Sequence changes in a minibinder against subtilisin inhibitor 1

The surface that the binder covered on subtilisin inhibitor 1, from Solanoideae, was made mostly of loops, with exposed tryptophan, methionine, leucine and proline side chains among polar ones. All structures here were computed, and the effect of each replacement was inferred from those predictions, not measured.

Target sequence: MESEKCQCSQYQQYKYNEKSPKTWPELVGLLGDEAAKVIQAEIPNLQIIQIIHPPWALTQDLRDSRVRILVDRFNRVSMPPSIG

Starting binder, 68 residues: GPPSPEERREAERLARRLRFRGEEARAFVDFLLSDGIAGLIYQFRKFYRLSRDAEEVRRSFREMAAAQ

Computed backbone of the complex, before any changes:
């Protein structure tokens, strides 16, 4: 299946691609709250943003309108966030 | 509970794929198994799958370990 590129629209529809979900490698090192603001601004209708602190207990489910942001004990993003 | 032999083997396989060596490989495996929660193996496997960059993954581990 083909990936889709969206130009600006009032209600952008993010199409989840399980093989290539959106990631944010540039946010590594930011405070978790700062990273969450960047992600929400980029995808205004994203339903769930979670900041996950150690010990990083994570369910193994997949959600196409969620981003989980893993932070270290100093609340800095530890790895690239991604949709899922 | 203690990690199963299968979980340890999966962590060791991931350490090889990420090209950790020697003592650092052992540290990475112990880190993946440290919380009694299977989530870290999954997260680092996903991270490598999406980035395709073992050095970036290794760097992330080193920073996470130093921050503990």

At the start, binder F31, L40 and M64 surrounded target W56, while binder Q43, F44, F47 and M64 lay against target M79. Helices 3 and 4 supplied most of the interface. Each round was made from the running best and compared with it.

Round 1 made D35→N in the loop before helix 3, and predicted binding improved. The aspartate had only grazed target P55, whereas the asparagine rested against it, and binder R49 gained a hydrogen bond to the backbone of target K19. A neutral amide may sit more easily than a charge beside proline. This became the running best.

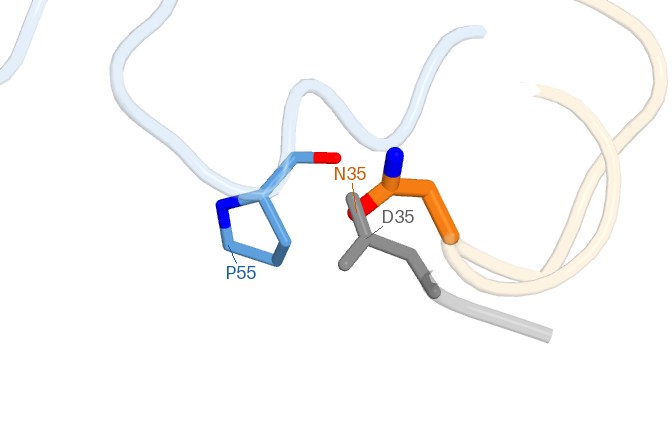
D35→N beside target P55, with the old side chain gray, the new one orange and the target blue. Each close-up shows one of several predicted models, with close polar atoms joined by dashes; the text counts only contacts that most of the models share.

In round 2, M64→T in helix 4 was predicted to diminish binding sharply. The methionine had spanned target W56, S78 and M79, and without it the binder could not be placed reliably. Short, branched threonine probably lacked the reach.

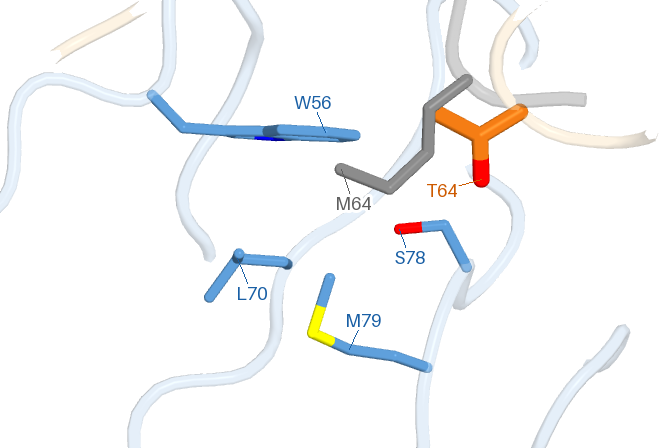
M64→T with target W56, L70, S78 and M79.

Round 3 tried L40→F in helix 3, and the variant was predicted to bind far worse. The leucine had leaned on target W56, but the variant found no convincing fit. A rigid ring may have been too bulky for that space.

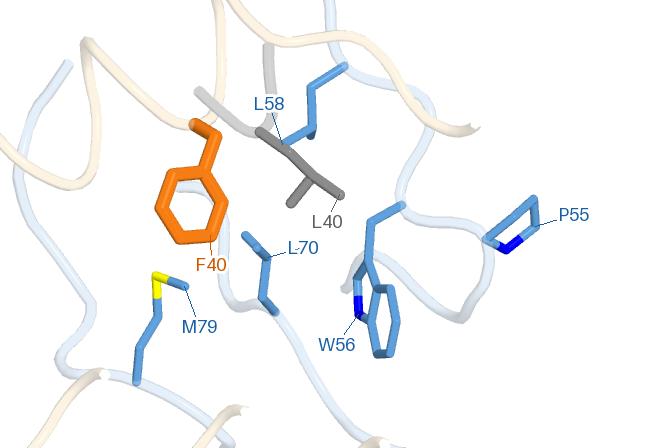
L40→F, overlaid on the earlier pose, near target W56, L58 and L70.

Round 4 combined N35→Y in the loop with G39→W and Q43→W in helix 3, and predicted binding was greatly reduced. Binder N35 had contacted target P55, G39 had skimmed target L58 and T59, and Q43 had met target L58 and M79. The docking became uncertain, perhaps through crowding by the aromatic rings, though no single replacement could be blamed.

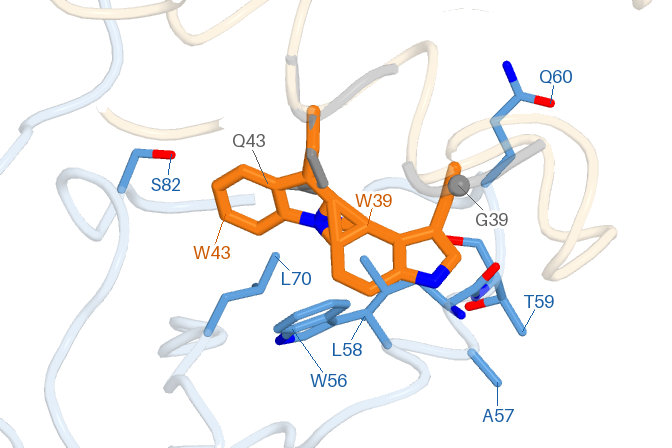
Q43→W and G39→W, overlaid on the earlier pose, near target L58, T59 and L70.

In round 5, G39→S, K46→N and M64→L were together predicted to diminish binding severely. K46, in helix 3, had hydrogen-bonded to target S82 and the backbone of target I83, which the shorter asparagine might not reach. With positions 39 and 64 also altered and no dependable model of the complex, the cause remained open.

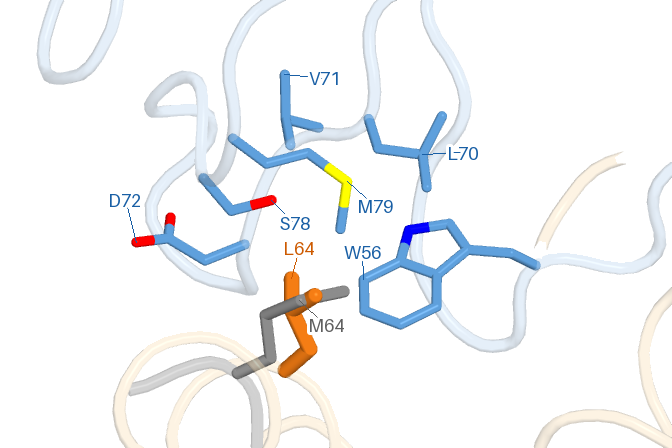
M64→L among target W56, L70, S78 and M79.

Round 6 brought I37→L, L40→K and Q68→R, giving a design predicted to bind much worse. Loop residue I37 had lain against target A57, and both L40 and the binder's terminal Q68 against target W56. No clear binding arrangement emerged. Burying a charge at position 40 was one plausible cost, but it was not tested alone.

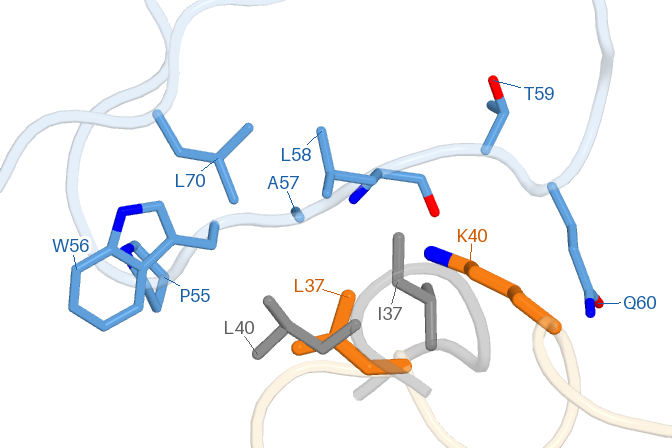
L40→K and I37→L, overlaid on the earlier pose, near target W56, A57 and L58.

Round 7 made M64→L by itself, and predicted binding was again greatly reduced. The packing against target W56, S78 and M79 gave way to an uncertain placement. Since leucine is also hydrophobic, the site seemed to need methionine's slender, flexible shape.

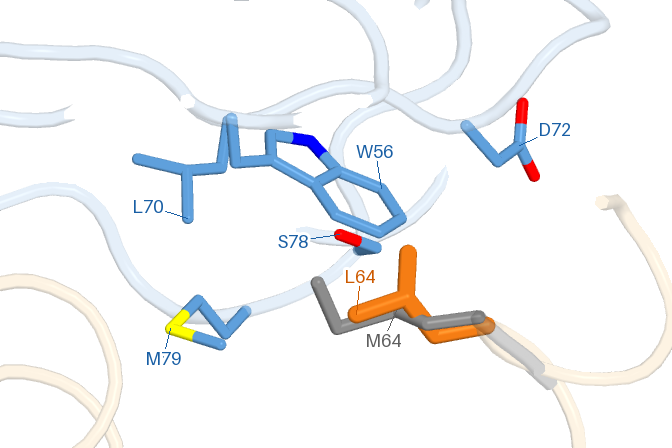
M64→L with target W56, D72, S78 and M79.

With Q43→V in round 8, the binder was predicted to bind far worse. Glutamine had extended to target L58 and M79, while the valine variant had no well-defined position on the target. Valine is shorter, nonpolar and less suited to a helix, any of which could have mattered.

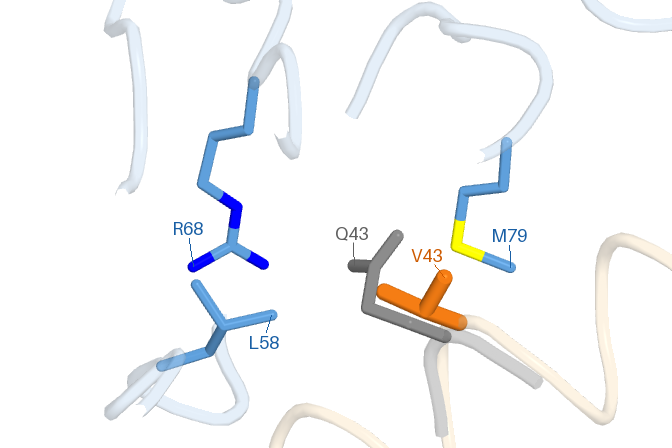
Q43→V with target L58, R68 and M79.

Round 9 introduced G39→I, which was predicted to diminish binding strongly. Glycine had made only glancing contact with target L58 and T59, yet replacing it left the docking unresolved. Its lack of a side chain probably let helix 3 approach the target loop closely.

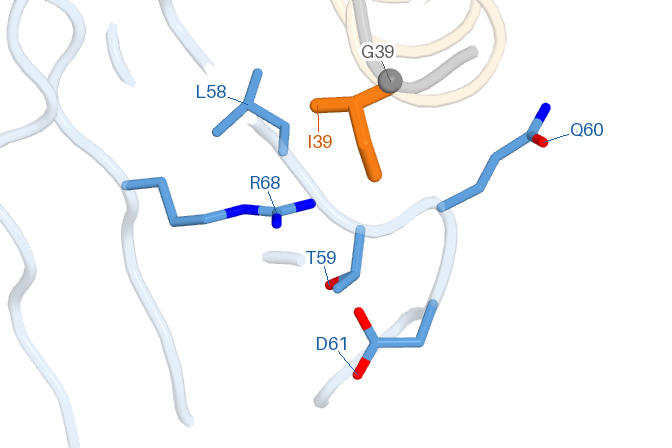
G39→I, overlaid on the earlier pose, near target L58, T59 and Q60.

After L40→S in round 10, predicted binding was much reduced. No trustworthy complex was obtained, possibly because small, polar serine could not cover target W56 as leucine had.

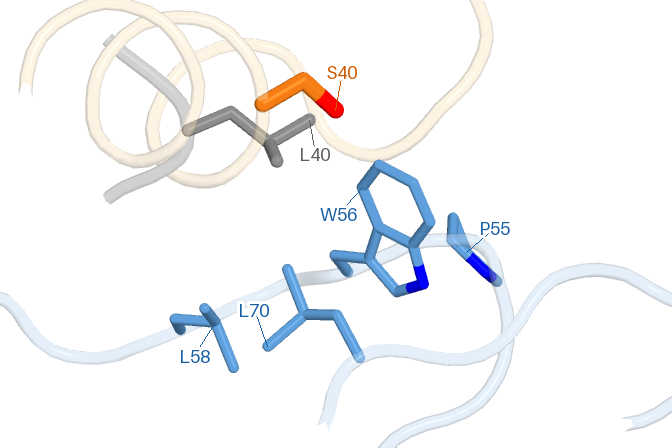
L40→S with target P55, W56, L58 and L70.

Round 11 placed E56→L, M64→E and A67→L in helix 4, and the result was predicted to bind far worse. Binder E56 had only brushed target P80, but A67 had nestled against target D72 and F74, its backbone hydrogen-bonded to target R73. The variant's placement was unreliable. Charge at the methionine's site or bulk at position 67 could each have contributed.

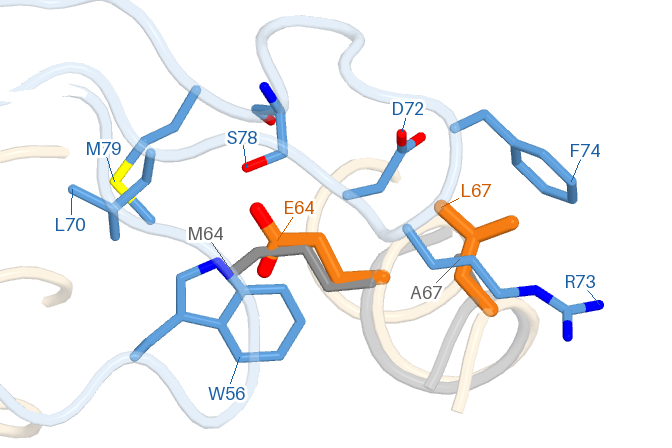
A67→L and M64→E, overlaid on the earlier pose, near target W56, D72, F74 and M79.

In round 12, L40→W was predicted to diminish binding greatly. Where leucine had fitted against target W56, tryptophan yielded no settled arrangement. Taken with the phenylalanine and serine variants, this suggested a space sized for a medium aliphatic side chain.

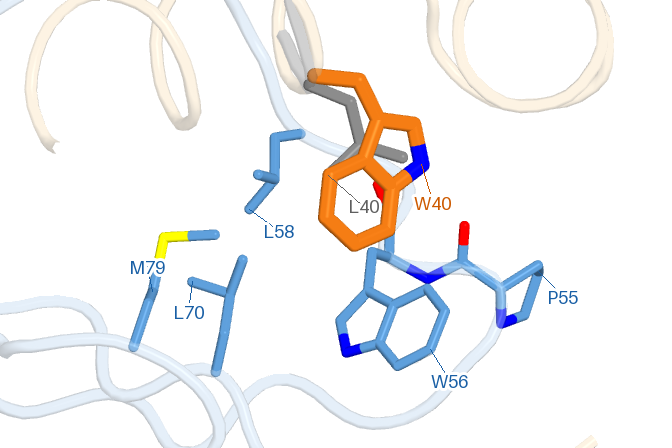
L40→W, overlaid on the earlier pose, near target W56, L58 and M79.

Round 13 made Q43→E, which was predicted to boost binding. Glutamate kept the contact with target L58, gave up the one with target M79 and formed a salt bridge with target R68. Unlike valine, it preserved glutamine's length, and the complementary charge probably supplied the gain. E43 joined N35 in the running best.

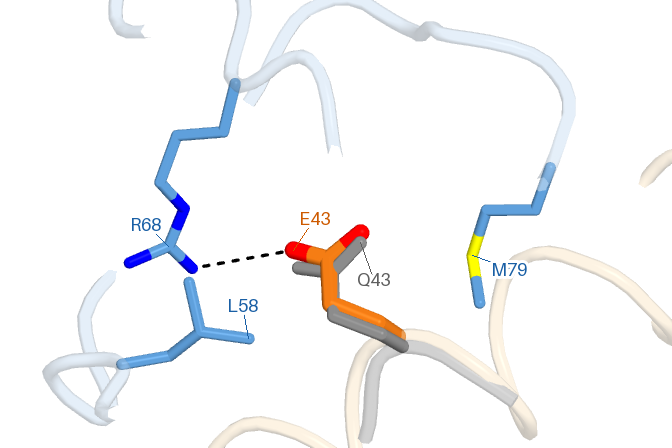
Q43→E with target L58, R68 and M79.

Round 14 tried Y42→F in helix 3, and predicted binding was sharply reduced. Tyrosine had scarcely reached target L62, whereas phenylalanine lay against target Q60, D61 and L62. However, binder K46 now sat near the like charge of target R68, and binder R49 and S60 lost their hydrogen bonds to the backbones of target K19 and S78, respectively. Those costs may have outweighed the closer packing.

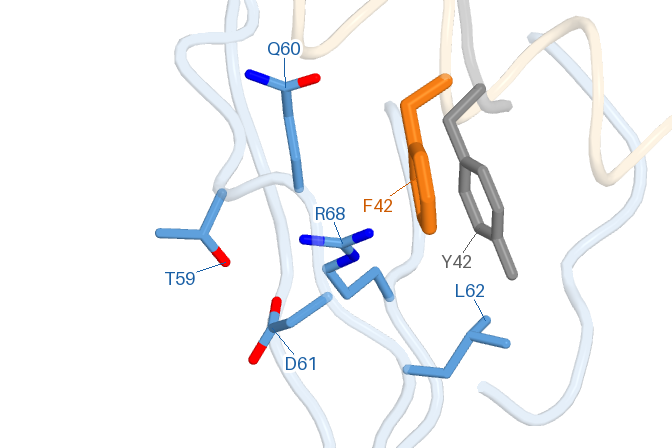
Y42→F with target Q60, D61, L62 and R68.

Round 15 combined Y42→F with R13→E and R17→E in helix 1, and this design was predicted to bind far better. F42 again covered target Q60, D61 and L62. Binder G36 gained a backbone-to-backbone hydrogen bond with target P55, E43 reached target L70, and K46 rested on target L62. The bond from binder R49 was lost again, but that from S60 survived.

The helix 1 pair was all that separated this design from round 14, yet neither position had steady contact with the target before or after, so direct contacts did not explain the reversal. The shift toward negative charge may have altered how the binder settled. All three replacements entered the running best.

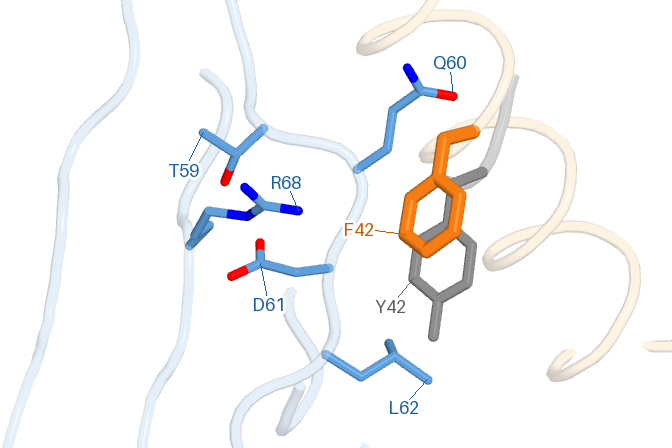
Y42→F beside target T59, Q60, D61 and L62.

In round 16, F31→M in helix 2 was predicted to diminish binding substantially. The phenylalanine had pressed against target W56, while methionine made no lasting contact with the target. A broad, rigid ring was apparently better at enclosing the tryptophan.

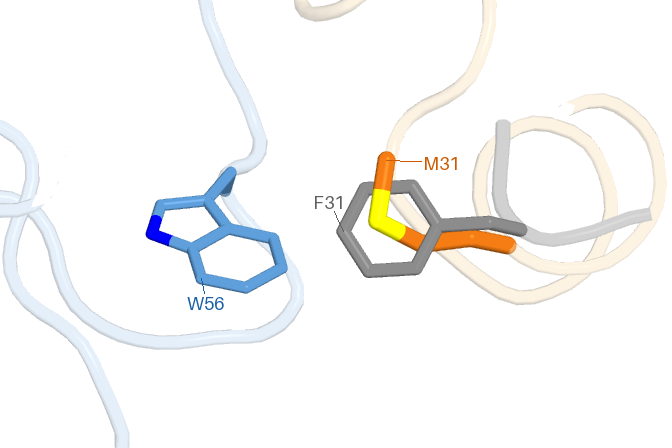
F31→M beside target W56.

Round 17 made F47→A, M64→Y and A67→S, and predicted binding was far lower. F47, in helix 3, had covered target M79 and P80, M64 had bridged target W56 and M79, and A67 had adjoined target D72 and F74. The variant could not be positioned with confidence. Removing one ring may have left a gap and adding another may have caused crowding, but the effects were not separated.

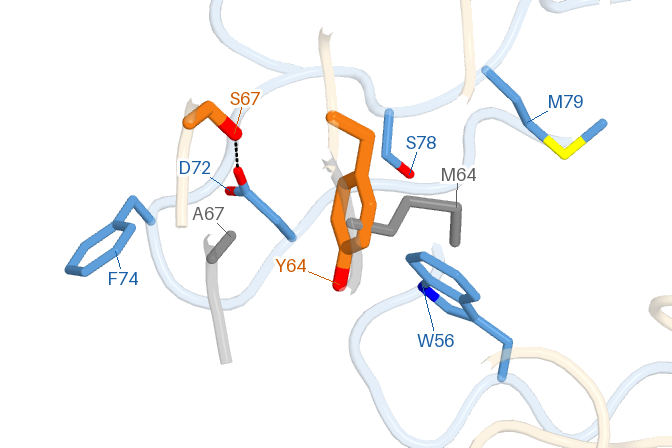
M64→Y and A67→S with target W56, D72, F74 and M79.

With N35→M, G39→A and K46→N in round 18, the binder was predicted to bind much worse. N35 had contacted target P55 and W56, G39 had passed close to target L58 and Q60, and K46 had engaged target L62, S82 and I83. The new complex was poorly defined. Crowding at position 39 or loss of the lysine's hydrogen bonds was plausible, though neither was isolated.

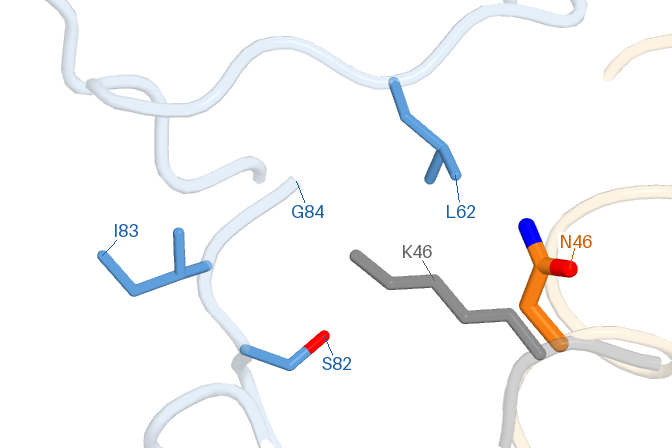
K46→N, overlaid on the earlier pose, near target L62, S82, I83 and G84.

The best design overall came from round 15. It carried R13→E, R17→E, D35→N, Y42→F and Q43→E, had a confidently modelled interface, and was predicted to bind far better than the start.

Final binder: GPPSPEERREAEELARELRFRGEEARAFVDFLLSNGIAGLIFEFRKFYRLSRDAEEVRRSFREMAAAQ

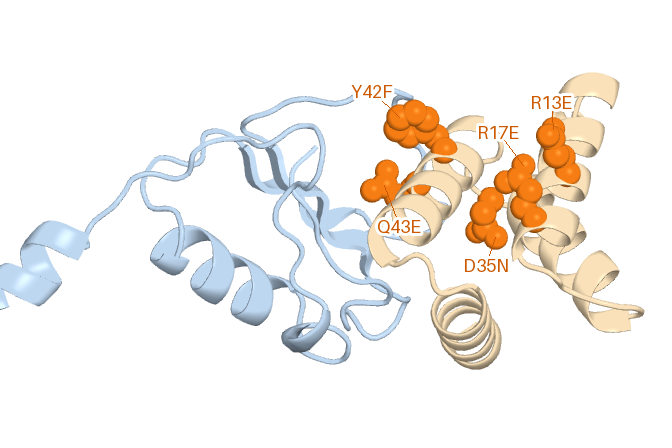
The whole final complex, with the target pale blue, the binder pale orange and side chains that differ from the start as orange spheres.

The predictions favored a closely fitted hydrophobic patch over target W56 and M79. On the binder, that meant an aromatic ring at 31, leucine at 40 and flexible methionine at 64, with F44 and F47 completing the cover. Around it they favored neutral asparagine at 35 and glutamate at 43, facing target R68. The best design also kept the long, hydrogen-bonding K46 and the small A67, although neither was varied alone. Phenylalanine at 42 was favored only alongside the glutamates at 13 and 17. The changes to avoid, by these predictions, were bulk at G39, aromatic or polar residues at 40, branched substitutes for M64, valine at 43 and loss of the ring at 31.